# Mutational analysis of a minibinder against bacterial tRNA-specific adenosine deaminase

The target was a bacterial tRNA-specific adenosine deaminase, an enzyme that converts adenosine to inosine at the tRNA wobble position. The site was a largely helical surface that combined hydrophobic and charged side chains.

Target sequence: MAIALLEAEKAFKIWEVPIGAVLVREGRMISKAHNMCESLNDPTAHAEMLIIRDGASILNNWRLKDCTIYVTKEPCIMCAGAMINARIYRIVYGCSDKKGGAVHSLYHLLNDERLNHQVLVTKGVMENECSSILREFFTKLRYR

Starting 64-residue minibinder: MDLDKAIEIKAEIFGDEQSARIVGRIIRAMREKLGLSDEEILAILRDYFRDEGADFEEFLRRLQ

Predicted starting complex, target first:
């Protein structure tokens, strides 16, 4: 989670929503990224999407079996769907997303037994640090 | 490692006090919540400085 938070801080410095993510396999970091939606003019350029795409390229496989995702904020519908499709083993997230979270807040997409794959979930890791950087960012935007 | 000193040096190298305070909180959490050694934390910071185009060896020299 700490490396994901450092990615979030990189986003903070460039006026991107400060969400960071890390893809890990067998205790080894494969890829890391932060939100780039504004910088790339791409509504799908979430931290999770970037590490999935980069990780698939690095591992030469679109199935990311036995991979764990660390992300600072609860994934949205898009990212949760991407994790299921990629066969991610586990996700670890920091703070909740009450407005768009698809893991626990609004939906329970990662443990829906009707789907062909489920993802193990750990939540609340470094939760205060993950939520604090987001609050500071939106405060900064308000007084811009 | 002295965390207050690390924050001050990072702020000077990057020219950004808010960024340094945010990173300082992350370093504190690595130590207190994850139990990382100073050596492990510095390895992570080395990659961070490289990614951001900053002089890690200057940071390390001034910290010690």
């Amino acid at each position: 989670m700490a490396i994901a938070l450092l990615e979030a801080e990189k986003a903070f410095k460039i006026w991107e929503v400060p969400i960071g993510a890390v893809l890990v396999r067998e205790g080894r970091m494969i890829s890391k990224a932060h939100n780039m939606c504004e910088s790339l003019n791409d509504p799908t350029a979430h931290a999770e999407m970037l590490i999935i795409r980069d990780g698939a390229s690095i591992l030469n496989n679109w199935r990311l079996k036995d991979c764990t995702i660390y992300v600072t904020k609860e994934p949205c519908i898009m990212c949760a769907g991407a994790m299921i499709n990629a066969r991610i083993y586990r996700i670890v997230y920091g703070c909740s997303d009450k407005k768009g979270g698809a893991v626990h807040s609004l939906y329970h997409l990662l443990n829906d037994e009707r789907l062909n794959h489920q993802v193990l979930v750990t939540k609340g890791v470094m939760e205060n640090e993950c939520s604090s950087i987001l609050r500071e960012f939106f405060t900064k935007l308000r007084y811009r | 490692m002295d965390l207050d000193k690390a924050i001050e040096i990072k702020a000077e190298i990057f020219g950004d006090e808010q960024s340094a305070r945010i990173v300082g909180r992350i370093i504190r959490a690595m130590r207190e919540k994850l139990g990382l050694s100073d050596e492990e934390i510095l390895a992570i910071l080395r990659d961070y400085f490289r990614d951001e185009g900053a002089d890690f060896e200057e940071f390390l020299r001034r910290l010690q």

Binder helix 2 lay across target Ala2, Leu5, Leu6, Phe12, Met126 and Ile133 and also met Glu9, Glu129 and Glu136. Binder helix 3 faced a region that included target Lys10, Lys13 and Lys32.

Each round was compared with the parent, the best design up to that point. All structures and outcomes were computed by a prediction model, and none was measured in an assay.

## Round 1: Ile26→Leu + Lys33→His

In binder helix 2, Ile26 rested on target Leu5 and Leu6, while Lys33 lay against target Glu129 and formed a salt bridge with it. The pair of mutations was predicted to be strongly unfavorable for binding.

Leu26 kept the leucine contacts and also reached target Glu129, to which His33 made only a hydrogen bond. Loss of the charge pair may have been costly, although the altered branching at position 26 could also have contributed.

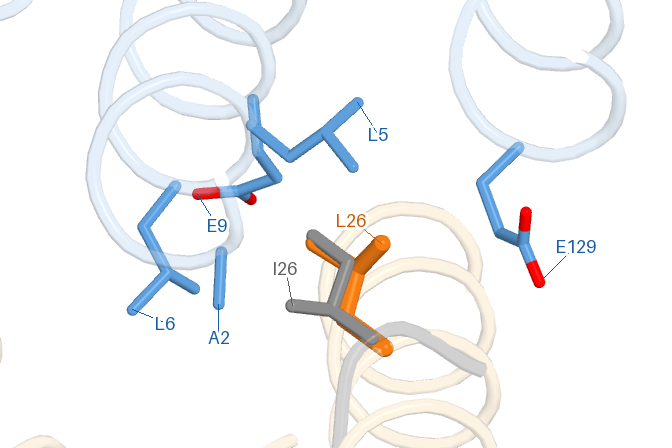
Ile26→Leu, with the old side chain in gray, the new one in orange, and target Ala2, Leu5, Leu6, Glu9 and Glu129 in blue. The close-ups each come from a single predicted structure, whose polar contacts are dashed; the discussion ignores those that don't recur across predictions.

## Round 2: Ser19→His + Glu52→Ser

Binder Ser19, in helix 2, hydrogen-bonded to target Glu9 and touched Lys13. Binder Glu52, in helix 3, lay against target Lys10 and paired with Lys13. When both mutations were introduced into the parent, predicted binding was greatly weakened.

The binder could no longer be placed reliably. Histidine may have crowded a space suited to serine, and Ser52 could not form a salt bridge, but these effects were not separated.

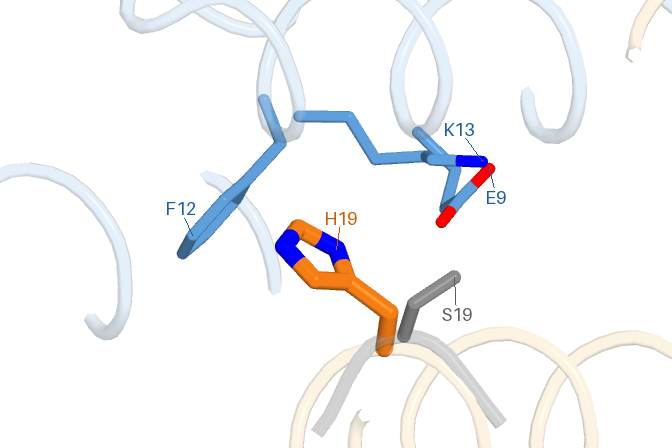
Ser19→His beside target Glu9, Phe12 and Lys13.

## Round 3: Glu52→Gln

This mutation removed the charge that binder Glu52 presented to target Lys13 while preserving its size. Compared with the parent, it produced roughly equivalent predicted binding and was not retained.

Gln52 still leaned on target Lys10, and a hydrogen bond to Lys13 replaced the salt bridge. A neutral polar side chain of the same reach therefore appeared sufficient.

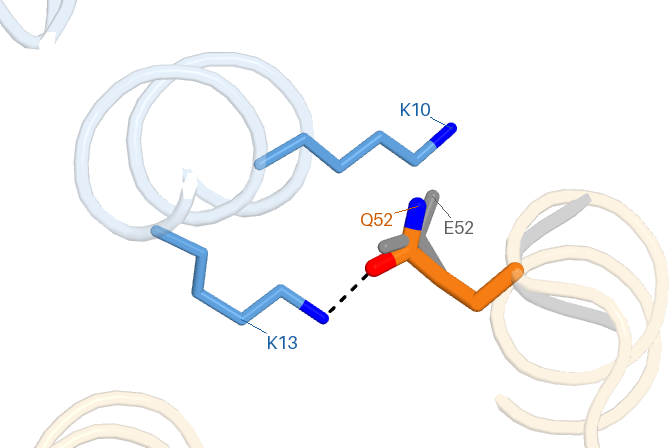
Glu52→Gln with target Lys10 and Lys13.

## Round 4: Tyr48→Phe

Tyr48, in binder helix 3, nestled against target Leu6, Glu9 and Lys10 and hydrogen-bonded to Glu9 and Lys13. For Tyr48→Phe, the model reported severely impaired binding.

No dependable arrangement of the complex emerged. Because phenylalanine keeps the ring and lacks only the hydroxyl, the hydrogen bonds of that group probably helped anchor the binder among these charged residues.

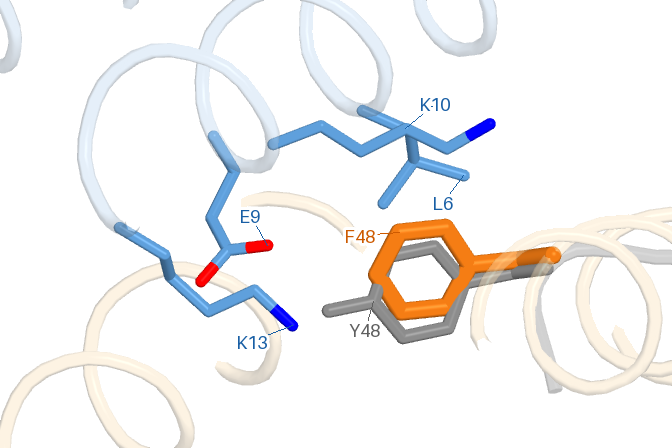
Tyr48→Phe with target Leu6, Glu9, Lys10 and Lys13.

## Round 5: Val23→Glu

Val23, in binder helix 2, sat against target Leu6 and Glu9. The predicted affinity of the glutamate variant decreased sharply relative to the parent.

Its position on the target was uncertain. A carboxylate here would probably have been partly shielded from water by target Leu6 and repelled by Glu9, penalties that the small, nonpolar valine avoided.

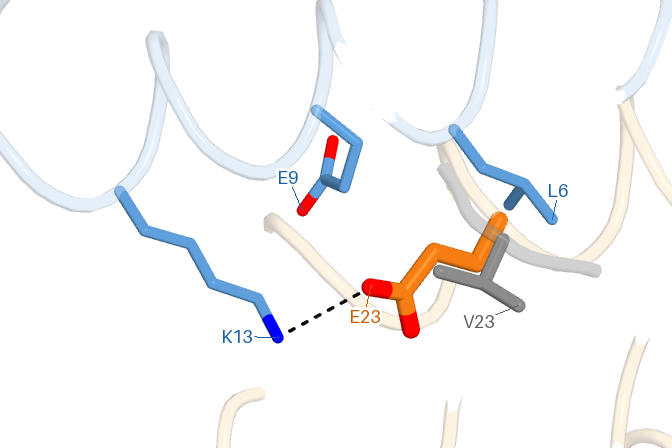
Val23→Glu near target Leu6, Glu9 and Lys13.

## Round 6: Lys33→Tyr

Binder Lys33, the salt-bridge partner of target Glu129, was replaced with an uncharged aromatic residue. Adding this mutation was expected to make binding much weaker.

The model did not settle on a trustworthy binding mode. Together with round 1, the result suggested that this acidic part of the site favored a flexible, positively charged partner, though the bulk of the ring may also have mattered.

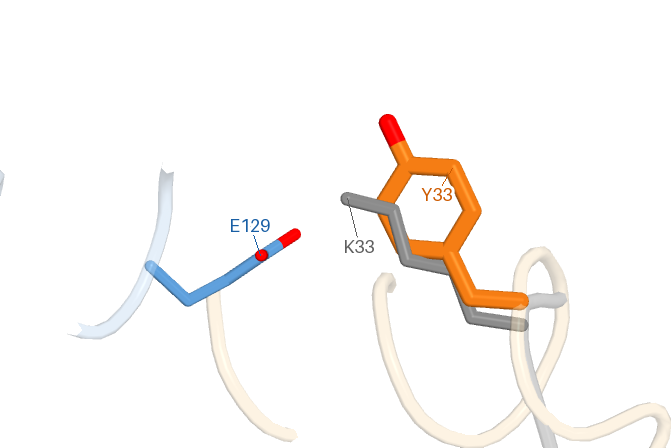
Lys33→Tyr with target Glu129.

## Round 7: Ala29→Gly + Arg50→Glu

Ala29, in binder helix 2, touched target Glu129, whereas Arg50, in binder helix 3, had no persistent contact with the target. The combination was predicted to be favorable for binding and became the new parent.

Gly29 only grazed target Met126 and Glu129, Glu50 remained unengaged, and binder Lys33 gained packing against target Met126. Removing the methyl group may have let the helix settle closer, but the charge reversal at position 50 could also have helped indirectly.

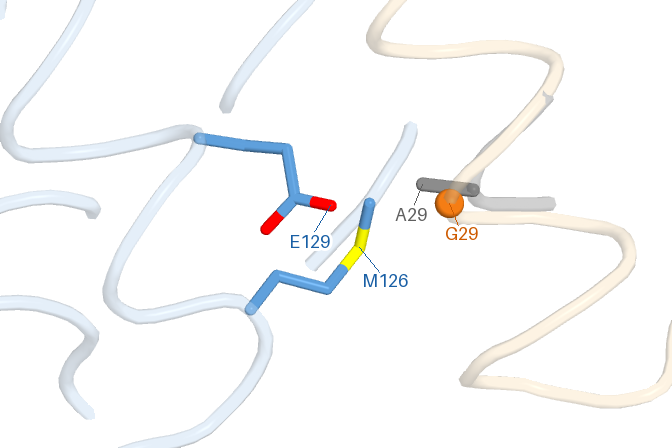
Ala29→Gly beside target Met126 and Glu129.

## Round 8: Ile26→Thr + Tyr48→Phe

Binder Ile26 covered target Leu5 and Leu6, and binder Tyr48 combined ring packing with hydrogen bonds to target Glu9 and Lys13. When these mutations were introduced into the new parent, modelled binding was severely weakened.

The complex was too uncertain for contacts to be assigned. Tyr48→Phe had been damaging alone and may have sufficed here, so any further cost of a polar threonine beside the target leucines remained unknown.

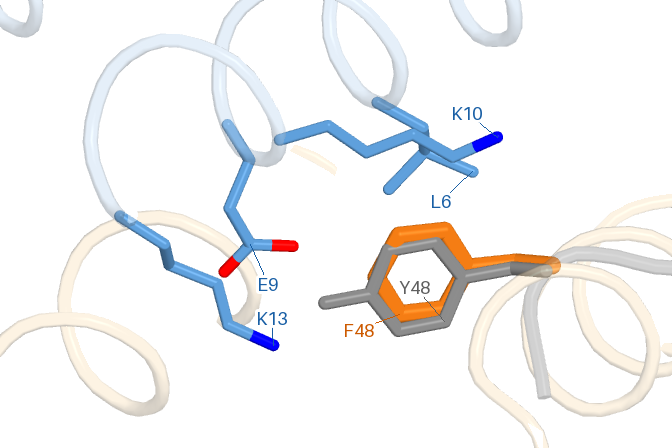
Tyr48→Phe among target Leu6, Glu9, Lys10 and Lys13.

## Round 9: Ile22→Met + Lys33→Leu

Ile22, in binder helix 2, fitted against target Glu9, Phe12 and Ile133. Binder Lys33 lay along target Met126 and Glu129, pairing with the latter. Compared with the parent, the double mutation produced far looser predicted binding.

Met22 kept target Phe12 and Ile133 but lost Glu9, while Leu33 formed no salt bridge and only brushed its neighbors. This agreed with the other replacements of Lys33, although a poorer fit at position 22 may have added to the loss.

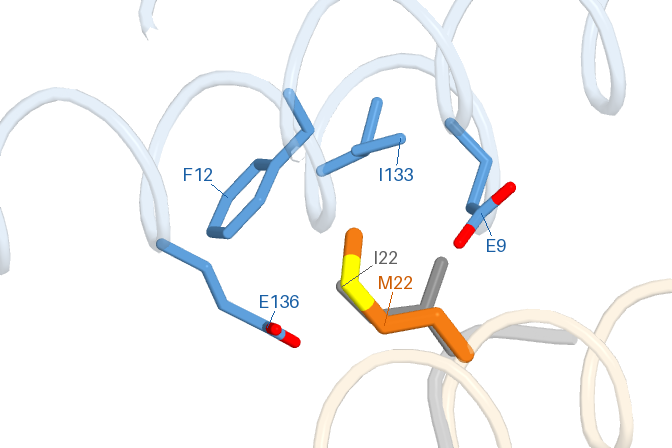
Ile22→Met with target Glu9, Phe12, Ile133 and Glu136.

## Round 10: Gly29→Asn + Glu52→Arg

Binder Gly29 made marginal contact with target Met126 and Glu129, and binder Glu52 engaged target Lys10 and Lys13. For this pair, the model indicated greatly impaired binding.

No reliable docking was obtained. Arginine would have brought positive charge toward the target lysines, and asparagine would have added bulk close to the target surface. Either could have disturbed the interface.

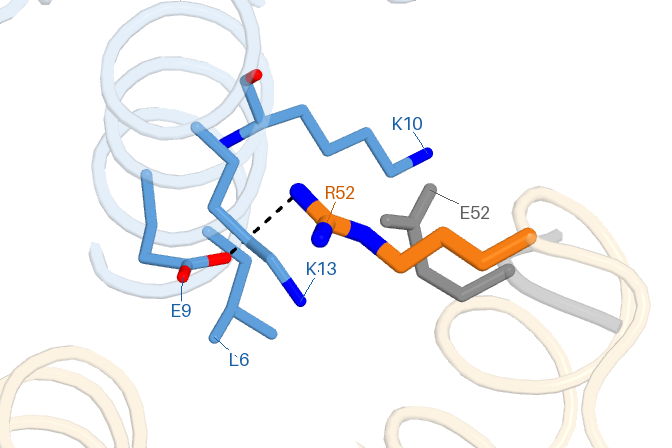
Glu52→Arg with target Leu6, Glu9, Lys10 and Lys13.

## Round 11: Glu12→Asp

Glu12, in binder helix 1, made no lasting contact with the target. The predicted affinity of the aspartate variant approximately matched that of the parent, which was kept.

Asp12 likewise stayed out of the interface. Shortening a side chain there while preserving its charge presumably changed little of what the target encountered.

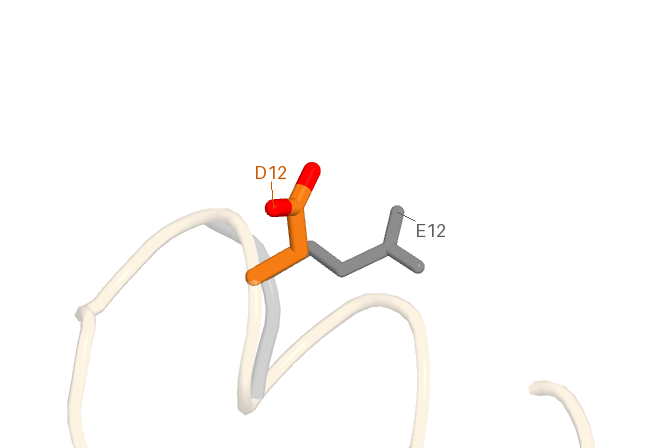
Glu12→Asp, with no target residue near enough to be drawn.

## Round 12: Phe59→Tyr

Phe59, in binder helix 4, had no stable partner on the target. Adding a hydroxyl through Phe59→Tyr was expected to make binding much weaker.

Tyr59 did not engage the target either, so the contacts did not explain the result. One possibility was that the polar group disturbed the internal packing that held the binding helices in place.

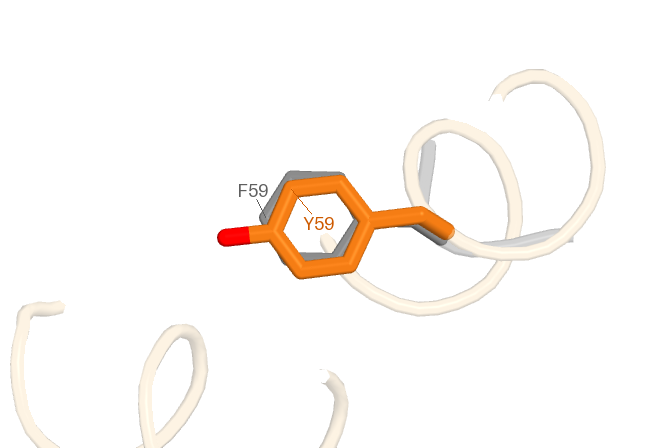
Phe59→Tyr, with no target residue close enough to appear.

## Round 13: Lys10→His

In the parent, binder Lys10 in helix 1 formed a salt bridge with target Glu9 but also lay near the like charge of target Lys13. Lys10→His was predicted to be favorable for binding and was carried forward.

His10 made no consistent target contact, and binder Ser19 ceased to touch target Lys13. Since histidine is mostly neutral, relief of repulsion may have outweighed the lost interactions.

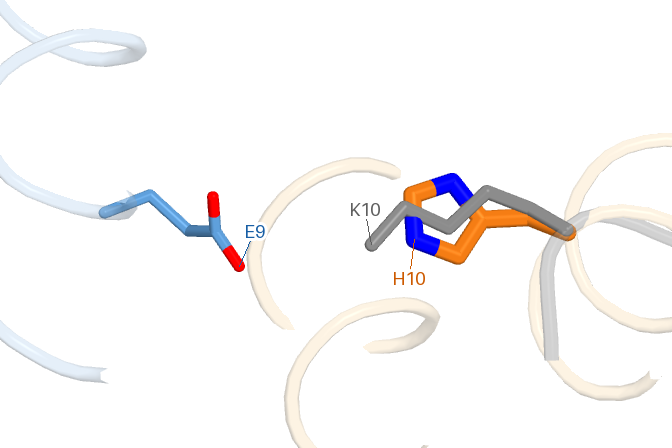
Binder Lys10→His with target Glu9.

## Round 14: Glu52→Arg

Binder Glu52, which rested on target Lys10 and paired with Lys13, was now reversed in charge on its own. When the mutation was introduced into the parent, computed binding was greatly weakened.

Arg52 paired with target Glu9 instead, and binder Tyr48 lost its hydrogen bond to target Lys13. A new salt bridge from binder Asp16 to target Lys13 and a hydrogen bond from binder Gln18 to target Glu136 did not compensate. Given that glutamine had been tolerated, the long cation probably disrupted the polar network around Tyr48.

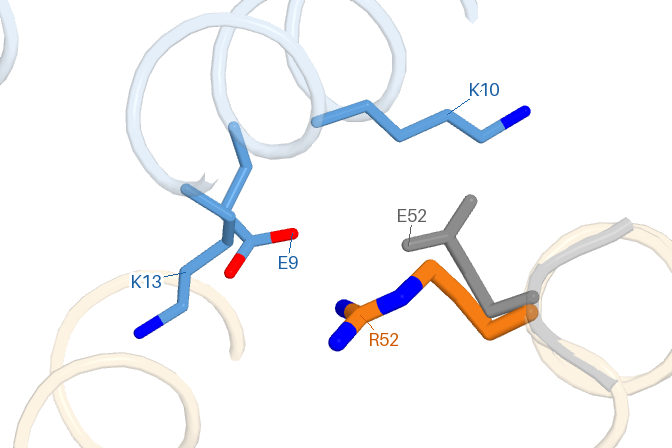
Glu52→Arg near target Glu9, Lys10 and Lys13.

## Round 15: Leu34→Phe + Asp51→Glu

Leu34, in binder helix 2, contacted target Met126. Asp51, in binder helix 3, formed salt bridges with target Lys10 and Lys32 while lying near the like-charged Glu7. Compared with the parent, the two mutations produced much looser modelled binding.

Both new residues kept these contacts. Binder Ile26 additionally reached target Ala2, but binder Lys33 lost its packing against target Met126 and Glu129. One or both of the larger side chains may have shifted helix 2.

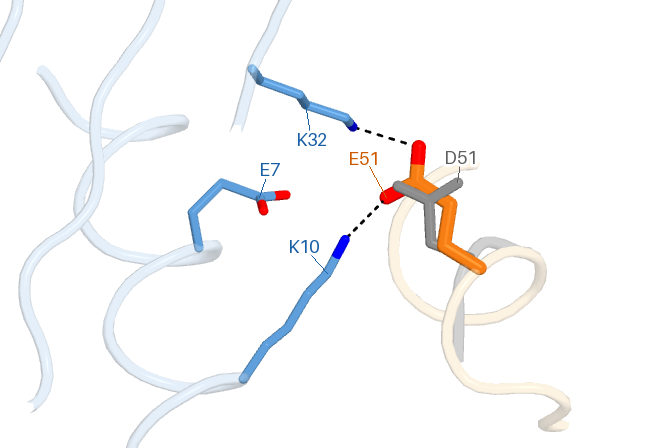
Asp51→Glu with target Glu7, Lys10 and Lys32.

## Round 16: Asp16→Gln

Asp16, in a binder loop, made only glancing contact with target Lys13. For Asp16→Gln, the model reported impaired binding.

Gln16 had no regular contact with the target. The aspartate may have supplied a longer-range attraction to target Lys13 that a neutral amide could not, although the contacts offered little evidence.

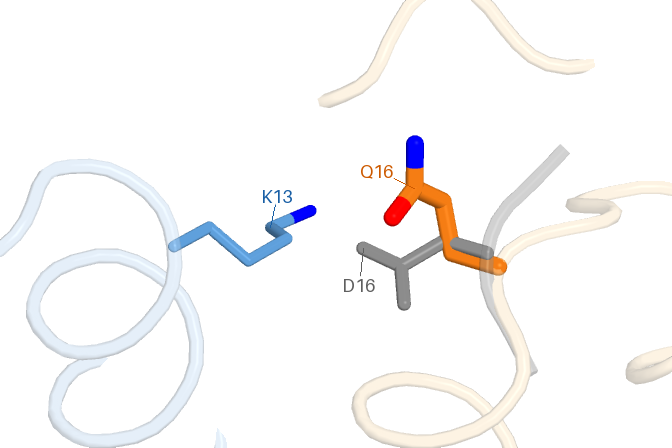
Asp16→Gln near target Lys13.

## Round 17: Gln18→Tyr

Gln18, in binder helix 2, lay against target Phe12. The predicted affinity of the tyrosine variant decreased relative to the parent.

Tyr18 retained target Phe12, reached Lys140 and hydrogen-bonded to Glu136, so the contacts did not account for the decline. The ring may have imposed strain or displaced water from charged groups at a cost exceeding these gains.

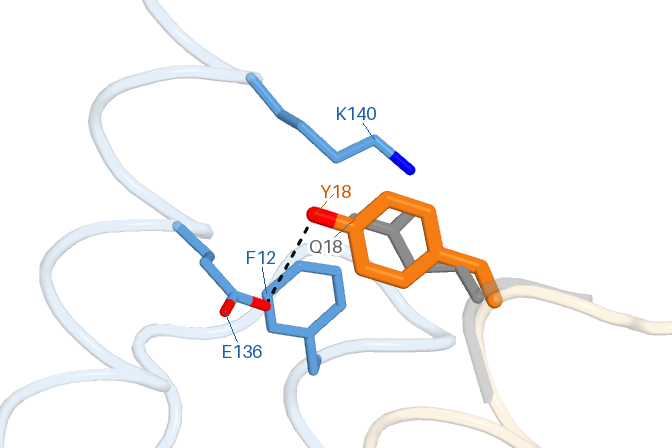
Gln18→Tyr with target Phe12, Glu136 and Lys140.

## Final design: Lys10→His + Ala29→Gly + Arg50→Glu

The best design combined the mutations of rounds 7 and 13. It was predicted to bind far better than the starting design, and its interface was modelled with confidence.

Final sequence: MDLDKAIEIHAEIFGDEQSARIVGRIIRGMREKLGLSDEEILAILRDYFEDEGADFEEFLRRLQ

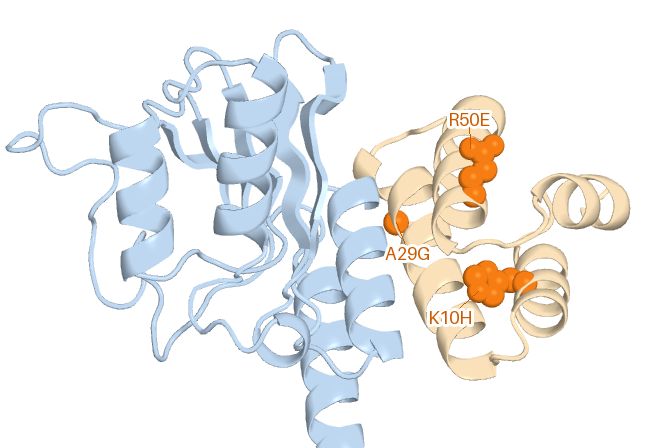
The final complex, with the target in pale blue, the binder in pale orange, and side chains that differ from the start as orange spheres.

## What the predictions favored

The predictions favored a hydrophobic face on binder helix 2, with Ile22, Val23, Ile26, Met30 and Leu34 covering target Ala2, Leu5, Leu6, Phe12, Met126 and Ile133. Binder Ile44 extended this face to target Ile3. Around it, positive binder Lys33 and Arg25 paired with target Glu129 and Glu136, and negative binder Asp51 with target Lys10 and Lys32. Of these binder positions, only 23 and 33 were tested alone.

Near target Glu9 and Lys13, the binder fared best with the hydroxyl of Tyr48, glutamate or glutamine at position 52, aspartate at 16 and probably a small polar residue at 19. Histidine was preferred to lysine at binder position 10, and Gly29 and Glu50 were favored as a pair.

The predictions disfavored a negative charge at binder position 23, arginine at 52, loss of the lysine at 33 or the hydroxyl at 48, and tyrosine at 18 or 59. The predicted gains came from changes at or beyond the rim of the interface that left its central packing and the Tyr48 hydrogen bonds intact.